# Side-chain changes in a minibinder against a RelA/SpoT family protein

The target is a RelA/SpoT family protein from *Streptococcus sanguinis*.

Target sequence: MEKNLKEILSQFDSTKNNYERLLEYIEATIKSLMENEKIQIHEIKGRIKDKESLSKKIETKDYKYSSLSDITDICGIRIITYFSDDVDKIASLLEEEFDLDKENSIDKRKPKILLNLAMYLYTIY

Starting binder: RRRRRRGGRARDRIAAAMKELLGGPSRNPRTFIFLVNSSYDEEEAEKLMDKLWDMDIEELKKL

A model of the two together, with the target as the first chain:
């Protein structure tokens, strides 16, 4: 089980550049979608999970992963909108453009505390 | 809606990039997208996202 950690971290080192390029393409695609729909956003920012965070996740999850491809959040993107109704618009656009992994997504758009937070995992084929 | 979907072109470009960059289709090429409204202070929204976007989905479900 700990041997899988070493193998997964090695896979990460060898493929990180490819994930970075994929992230760049996904960011550019989302920016183009927002521009085409004339949706003004405050921030779109991407990251590749760093090696320390990856190692911590594997340990915290009790070494359940068999390979790097089992880890679904290597690429992450955050989008911050100015307006709450743009959250619904953007979510709809993303569901049309990408395949939503519903089991691994959270929709908290009906909060009692005036915070409109939606968190989605999309499968890219 | 389905007749004139711009998203089809975006998916095709991403699929092509996946093939080129990873040497073939990944079995689970996924990207986690966090979407939040900043109906209050933009800096507070950024701070919130800084805390959340490395959290695991199972942890996020408990919030």
């Amino acid at each position: 089980m700990e041997k899988n950690l070493k193998e997964i971290l090695s896979q990460f080192d060898s493929t990180k550049n490819n994930y970075e390029r994929l992230l760049e393409y996904i960011e550019a695609t989302i920016k183009s979608l927002m521009e085409n729909e004339k949706i003004q956003i405050h921030e779109i920012k991407g990251r590749i999970k760093d090696k320390e965070s990856l190692s911590k996740k594997i340990e915290t999850k009790d070494y359940k992963y068999s390979s790097l491809s089992d880890i679904t959040d290597i690429c992450g993107i955050r989008i911050i909108t100015y307006f709450s109704d743009d959250v619904d618009k953007i979510a709809s656009l993303l569901e049309e453009e990408f395949d939503l992994d519903k089991e691994n997504s959270i929709d908290k758009r009906k909060p009692k505390i005036l915070l409109n937070l939606a968190m989605y995992l999309y499968t890219i084929y | 809606r389905r007749r004139r979907r711009r998203g089809g072109r975006a998916r095709d470009r991403i699929a092509a990039a996946m093939k080129e960059l990873l040497g073939g289709p990944s079995r689970n090429p996924r990207t986690f997208i966090f979407l939040v409204n900043s109906s209050y202070d933009e800096e507070e929204a950024e701070k919130l996202m800084d805390k959340l976007w490395d959290m695991d989905i199972e942890e996020l479900k408990k919030l």

All structures and effects described here are computed rather than measured, and real binding may differ.

## M49→W

The M49→W mutant is predicted to keep the affinity of the parent sequence, the best design so far. In the binder's second helix, methionine rests on target R78 and I80. Tryptophan leaves I80 but reaches K45, R47, G76 and I77, apparently an even trade. The change is not retained.

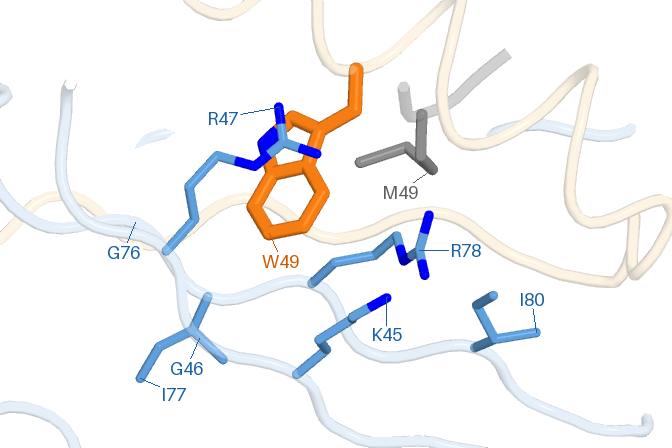
M49→W near target K45, R47, R78 and I80, with the old side chain gray, the new one orange and target residues blue. The close-ups each come from a single predicted structure, whose polar contacts are dashed; the text follows the consensus of the predictions, so the two can differ.

## I33→M

Judged against the parent sequence, I33→M confers no change in predicted binding. This binder strand position exchanges target L94 for G76, M119 and L121. It also forms the backbone hydrogen bonds to target C75 and I77 previously made by binder F32, suggesting that the strand slips without benefit. Isoleucine stays.

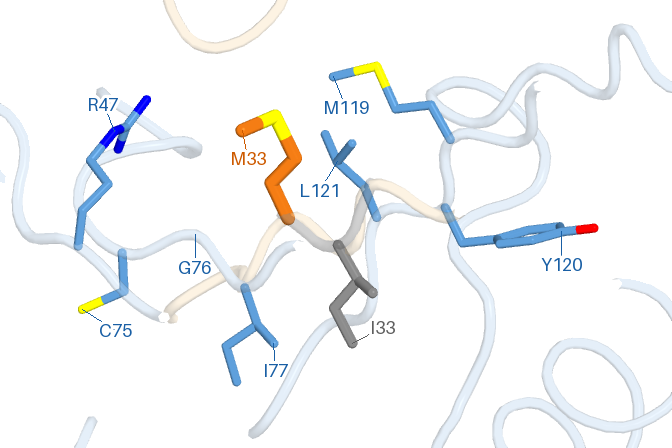
I33→M near target C75, I77, M119 and L121.

## F32→M/L35→S/V36→L

Here F32→M/L35→S/V36→L is examined. Predicted binding is enhanced, and this mutant becomes the parent sequence. The binder strand shifts along the target: position 32 now pairs with the backbone of target I77 and I79 instead of C75 and I77. S35 gives up leucine's hydrophobic contacts, including target I90 and A91, and hydrogen-bonds to the S84 backbone. L36 keeps target I80 and adds L114. The new alignment may suit the target better, though no single change can be credited.

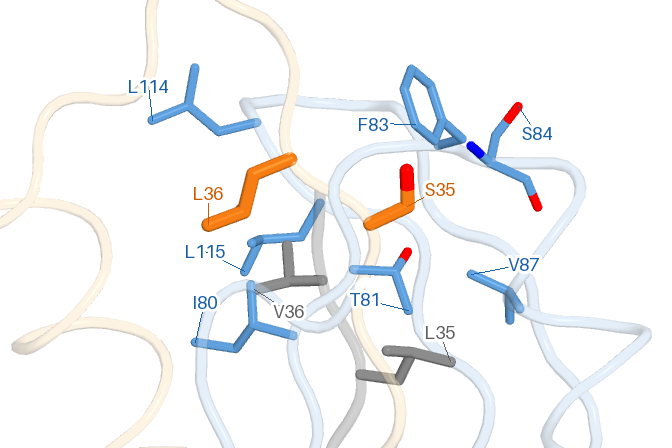
L35→S/V36→L near target I80, T81, S84 and L114, with the old binder laid onto the new pose.

## N28→Y/S35→H/D41→M

Basically, N28→Y/S35→H/D41→M pushes predicted binding downward, and is discarded. Binder loop residue N28 hydrogen-bonds to the backbone of target I71, I74 and C75, whereas tyrosine finds no stable partner. H35 loses the bond to target S84, and position 41 makes no lasting contact in either form. Small polar residues probably fit these backbone sites better than rings.

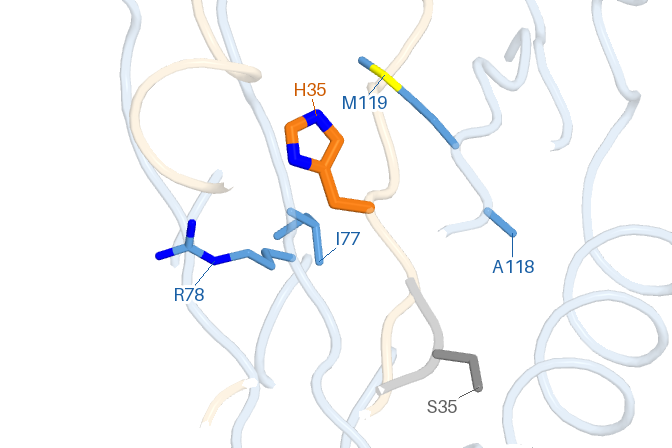
S35→H near target A118 and M119, with the old binder laid onto the new pose.

## R6→A/F34→N/W53→D

The R6→A/F34→N/W53→D mutant is expected to lose much of its affinity, and is rejected. In the parent sequence, binder R6 forms a salt bridge with target E96, F34 lies against R78 and L117, and W53 covers R47 and G76 to R78. Removing both aromatic rings may cost too much buried surface, but the mutant cannot be placed reliably, so the cause is uncertain.

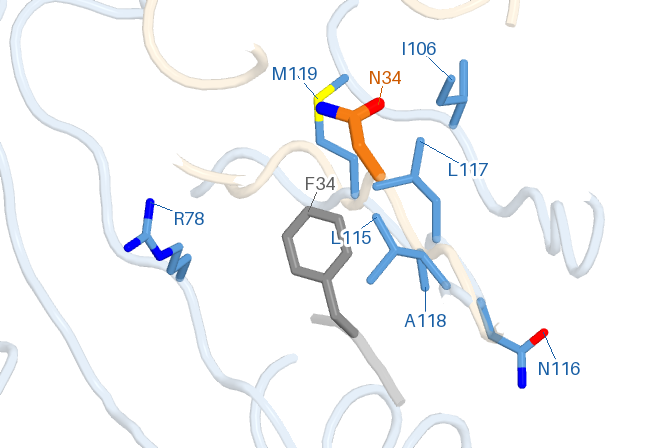
F34→N near target R78, L117 and M119, with the mutant laid onto the earlier design's pose.

## P29→V

Judged against the parent sequence, P29→V confers improved predicted binding and is carried forward. At the start of the binder strand, valine preserves contact with target I26 and C75 and adds packing and backbone pairing with I124. Unlike proline, it has an amide hydrogen to donate and favors extended strands, which plausibly explains the gain. Binder N28 also acquires a hydrogen bond to target Y19.

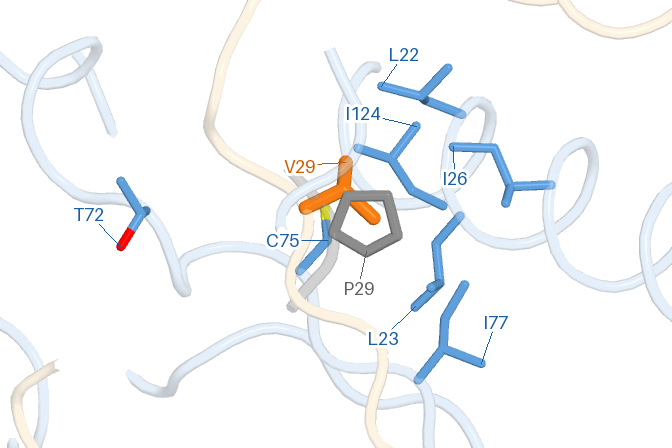
P29→V near target I26, C75 and I124.

## A17→D/L21→F/L22→Q

Here A17→D/L21→F/L22→Q is examined. Modelled binding is sharply diminished, and the parent sequence stands. In the binder's first helix, A17 lies on target Y25, L21 on N18, R21 and L22, and L22 on Y19 and L22. Aspartate only grazes the target, phenylalanine moves toward target T15, and glutamine disengages. This helical face appears to need compact nonpolar partners.

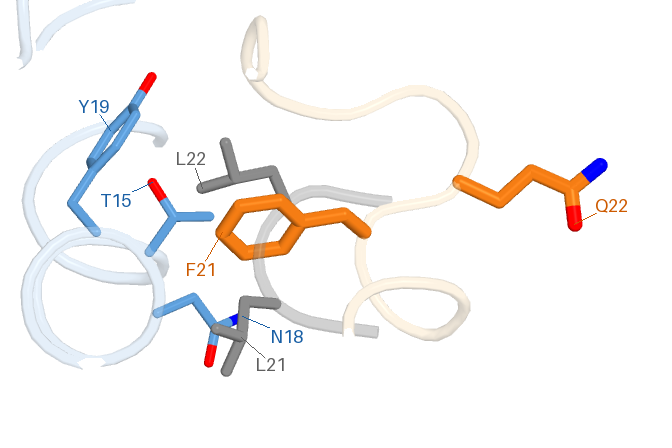
L21→F/L22→Q near target T15, N18 and Y19, with the old binder laid onto the new pose.

## R30→S

Basically, R30→S pushes expected affinity downward, so arginine stays. Serine preserves the strand's backbone bonds to target C75 and I77 and still touches D73, but no longer reaches L121. Arginine's length, and perhaps its charge beside D73, seem to outweigh its proximity to the like-charged target K57.

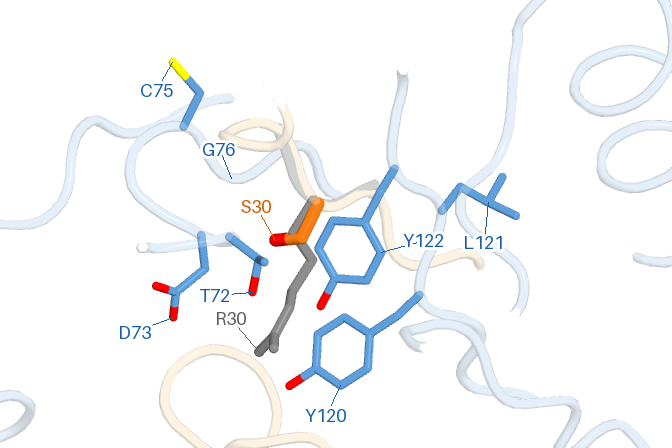
R30→S near target D73, C75 and L121.

## R6→F/R27→V/A45→M

The R6→F/R27→V/A45→M mutant is predicted to lose affinity and is set aside. Binder loop residues R6 and R27 form salt bridges with target E97 and D101, respectively. F6 instead meets target S32 and N36, and V27 turns to Y19 and L22. Position 45 remains without a steady partner. The new packing apparently fails to repay the lost charge pairs.

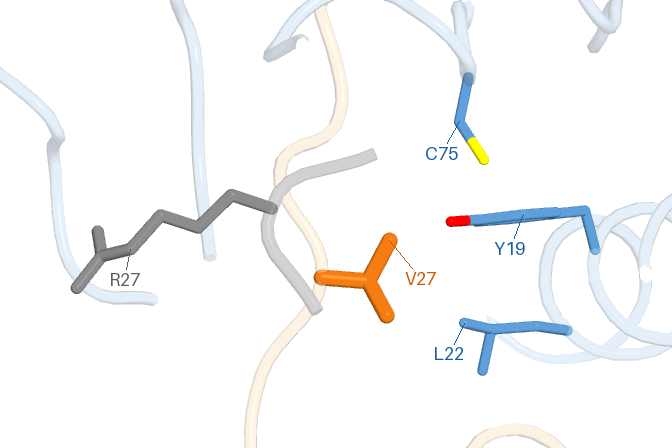
R27→V near target Y19, L22 and C75, with the old binder laid onto the new pose.

## M32→A/A45→M/D56→Y

Judged against the parent sequence, M32→A/A45→M/D56→Y confers greatly diminished predicted binding, and is dropped. Alanine maintains the binder strand's backbone pairing but cannot cover target M119 and L121. M45 again contributes no stable contact, while loop position 56 extends from target K61 to K57 and T60. Lost packing at position 32 is a plausible cause, although it is not isolated.

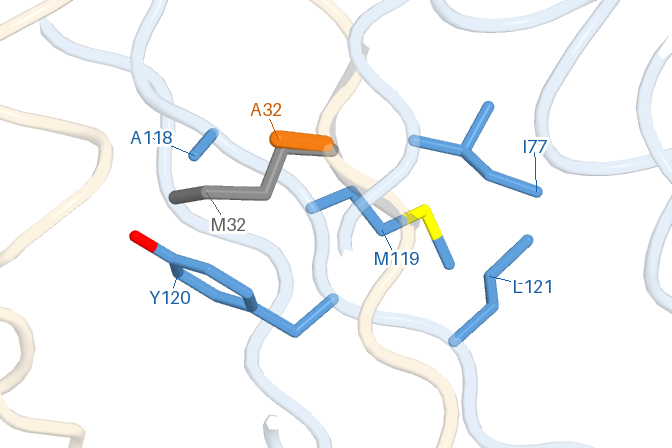
M32→A near target I77, M119 and L121.

## T31→V

Here T31→V is examined. Predicted binding is essentially unaffected, so the parent sequence keeps threonine. Valine replaces a hydroxyl with a methyl group, retaining target I77, I79 and the backbone pairing with Y122 while adding I30, L94 and I124. The contacts do not explain why this closer hydrophobic match brings no gain.

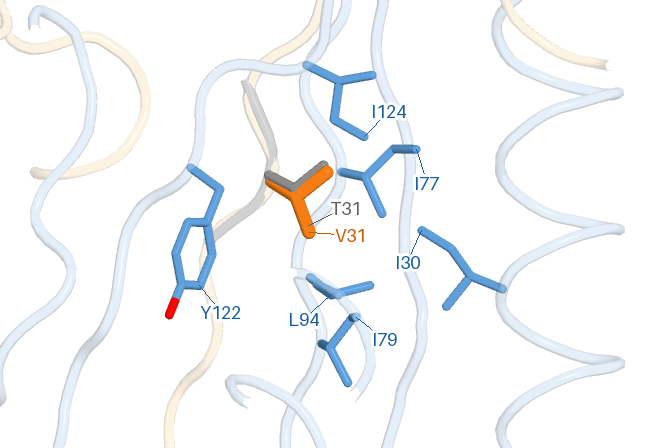
T31→V near target I30, I77, I79, L94 and I124.

## R27→Q/R30→Y/I33→V

Basically, R27→Q/R30→Y/I33→V pushes predicted binding far downward, and is not kept. Binder Q27 loses the salt bridge to target D101. Y30 still touches target D73 and L121 but carries no charge. The shorter V33 loses target A91, L94 and Y122, along with backbone pairing to Y120. Both weaker charge complementarity and an underfilled pocket may contribute.

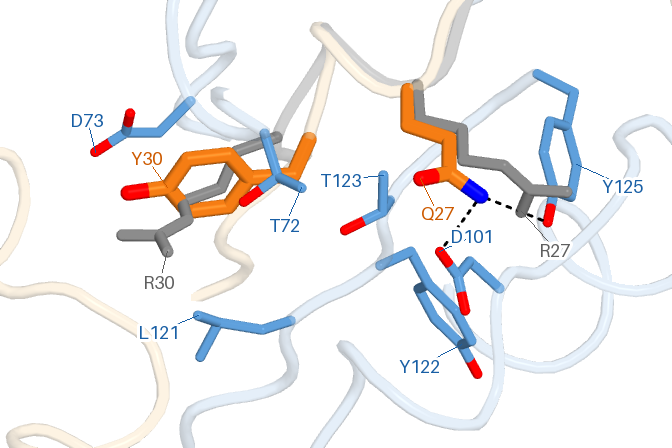
R27→Q/R30→Y near target D73, D101 and L121.

## P25→L

The P25→L mutant is expected to lose substantial affinity, so proline remains. This binder loop position moves from target Y125 to T15, and nearby binder R27 loses its salt bridge with target D101. Proline's rigidity probably holds the loop in a shape that presents the arginine.

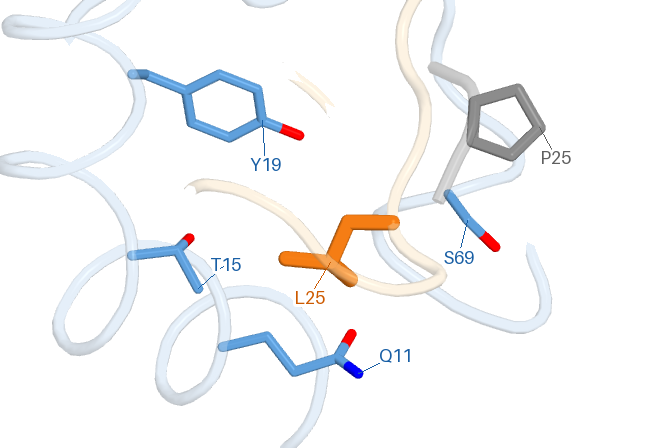
P25→L near target T15 and Y19, with the old binder laid onto the new pose.

## I14→L/S35→Y/I57→D

Judged against the parent sequence, I14→L/S35→Y/I57→D confers diminished modelled binding and is discarded. Binder L14 keeps target Y25, I26 and F98 and adds I124. Y35 packs against target Y82, F83, S84 and N116, where serine makes only light contact. In the third helix, D57 trades packing on target N104 and I106 for a hydrogen bond to T72. That trade, or bulk at position 35, may be responsible.

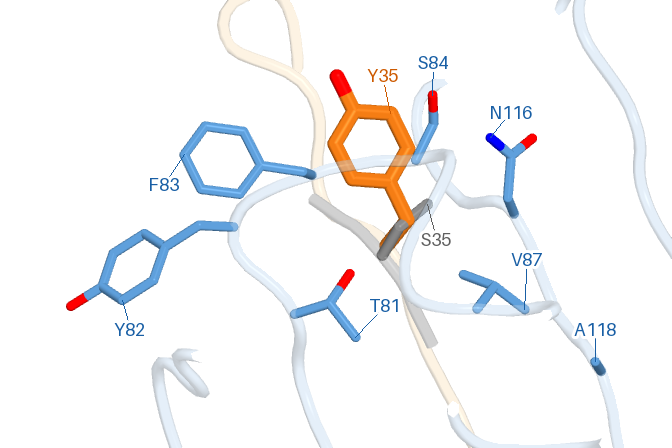
S35→Y near target Y82, F83, S84 and N116.

## L21→N/R27→L/T31→N

Here L21→N/R27→L/T31→N is examined. Predicted binding is strongly diminished, and the mutant is rejected. Binder N21 keeps target N18 but loses R21 and L22, while L27 abandons D101 for Y19, L22 and C75. N31 leaves target I77 and I79, and its backbone pairing moves from Y122 to L121. Polar amides probably suit these hydrophobic sites poorly, compounding the lost salt bridge.

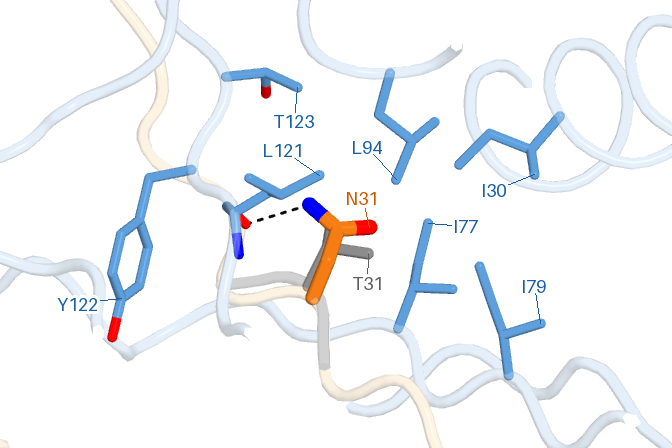
T31→N near target I77, I79, L94 and L121.

## A10→P/T31→V/W53→E

Basically, A10→P/T31→V/W53→E pushes predicted binding upward, and all three changes are retained. In the first helix, position 10 extends its contact from target E97 to T29, L33 and F98. V31 adds target L94 and I124. E53 replaces tryptophan's broad packing with a salt bridge to target R78. Because T31→V alone is neutral, the gain presumably involves P10, E53 or the combination.

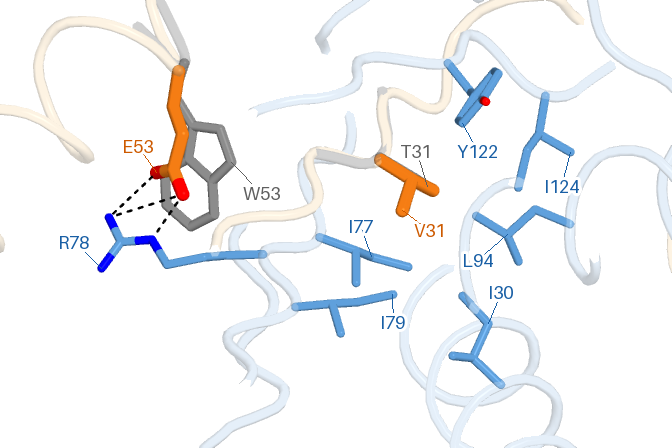
T31→V/W53→E near target I77, R78, L94 and I124.

## What the target wants from a binder

The last mutant is the best overall, with a confidently modelled interface and far better predicted binding than the starting design. It carries A10→P/P29→V/T31→V/F32→M/L35→S/V36→L/W53→E.

Final binder: RRRRRRGGRPRDRIAAAMKELLGGPSRNVRVMIFSLNSSYDEEEAEKLMDKLEDMDIEELKKL

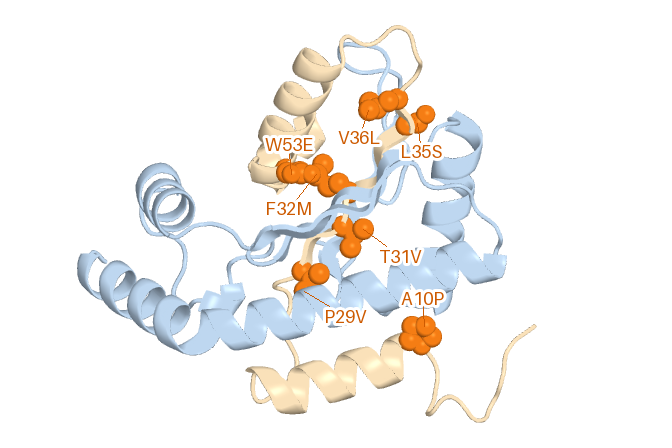
The final complex, with the target pale blue, the binder pale orange and side chains that differ from the start as orange spheres.

The predictions favor a binder strand, residues 29 to 36, that pairs with target C75 to T81 on one side and A118 to I124 on the other. On this strand, branched V29, V31 and I33 fill hydrophobic sites, with threonine also tolerated at 31. Long or bulky R30, M32 and F34 cover target L121, M119 and L117, and small polar S35 meets the S84 backbone.

Around the strand, they favor nonpolar binder residues at 10, 14, 17, 21 and 22 against the target's helices, a rigid P25, and N28 for hydrogen bonding. Binder R27 and R30 complement target D101 and D73, while acidic E46, D50 and E53 complement target R78.

The clearest things to avoid are proline at 29, leucine at 25 and serine at 30. Evidence from combined changes also argues against removing the charge at 27, shortening 32 or 33, placing rings at 28 or 35, and introducing polar residues on the first helix's hydrophobic face or asparagine at 31 or 34.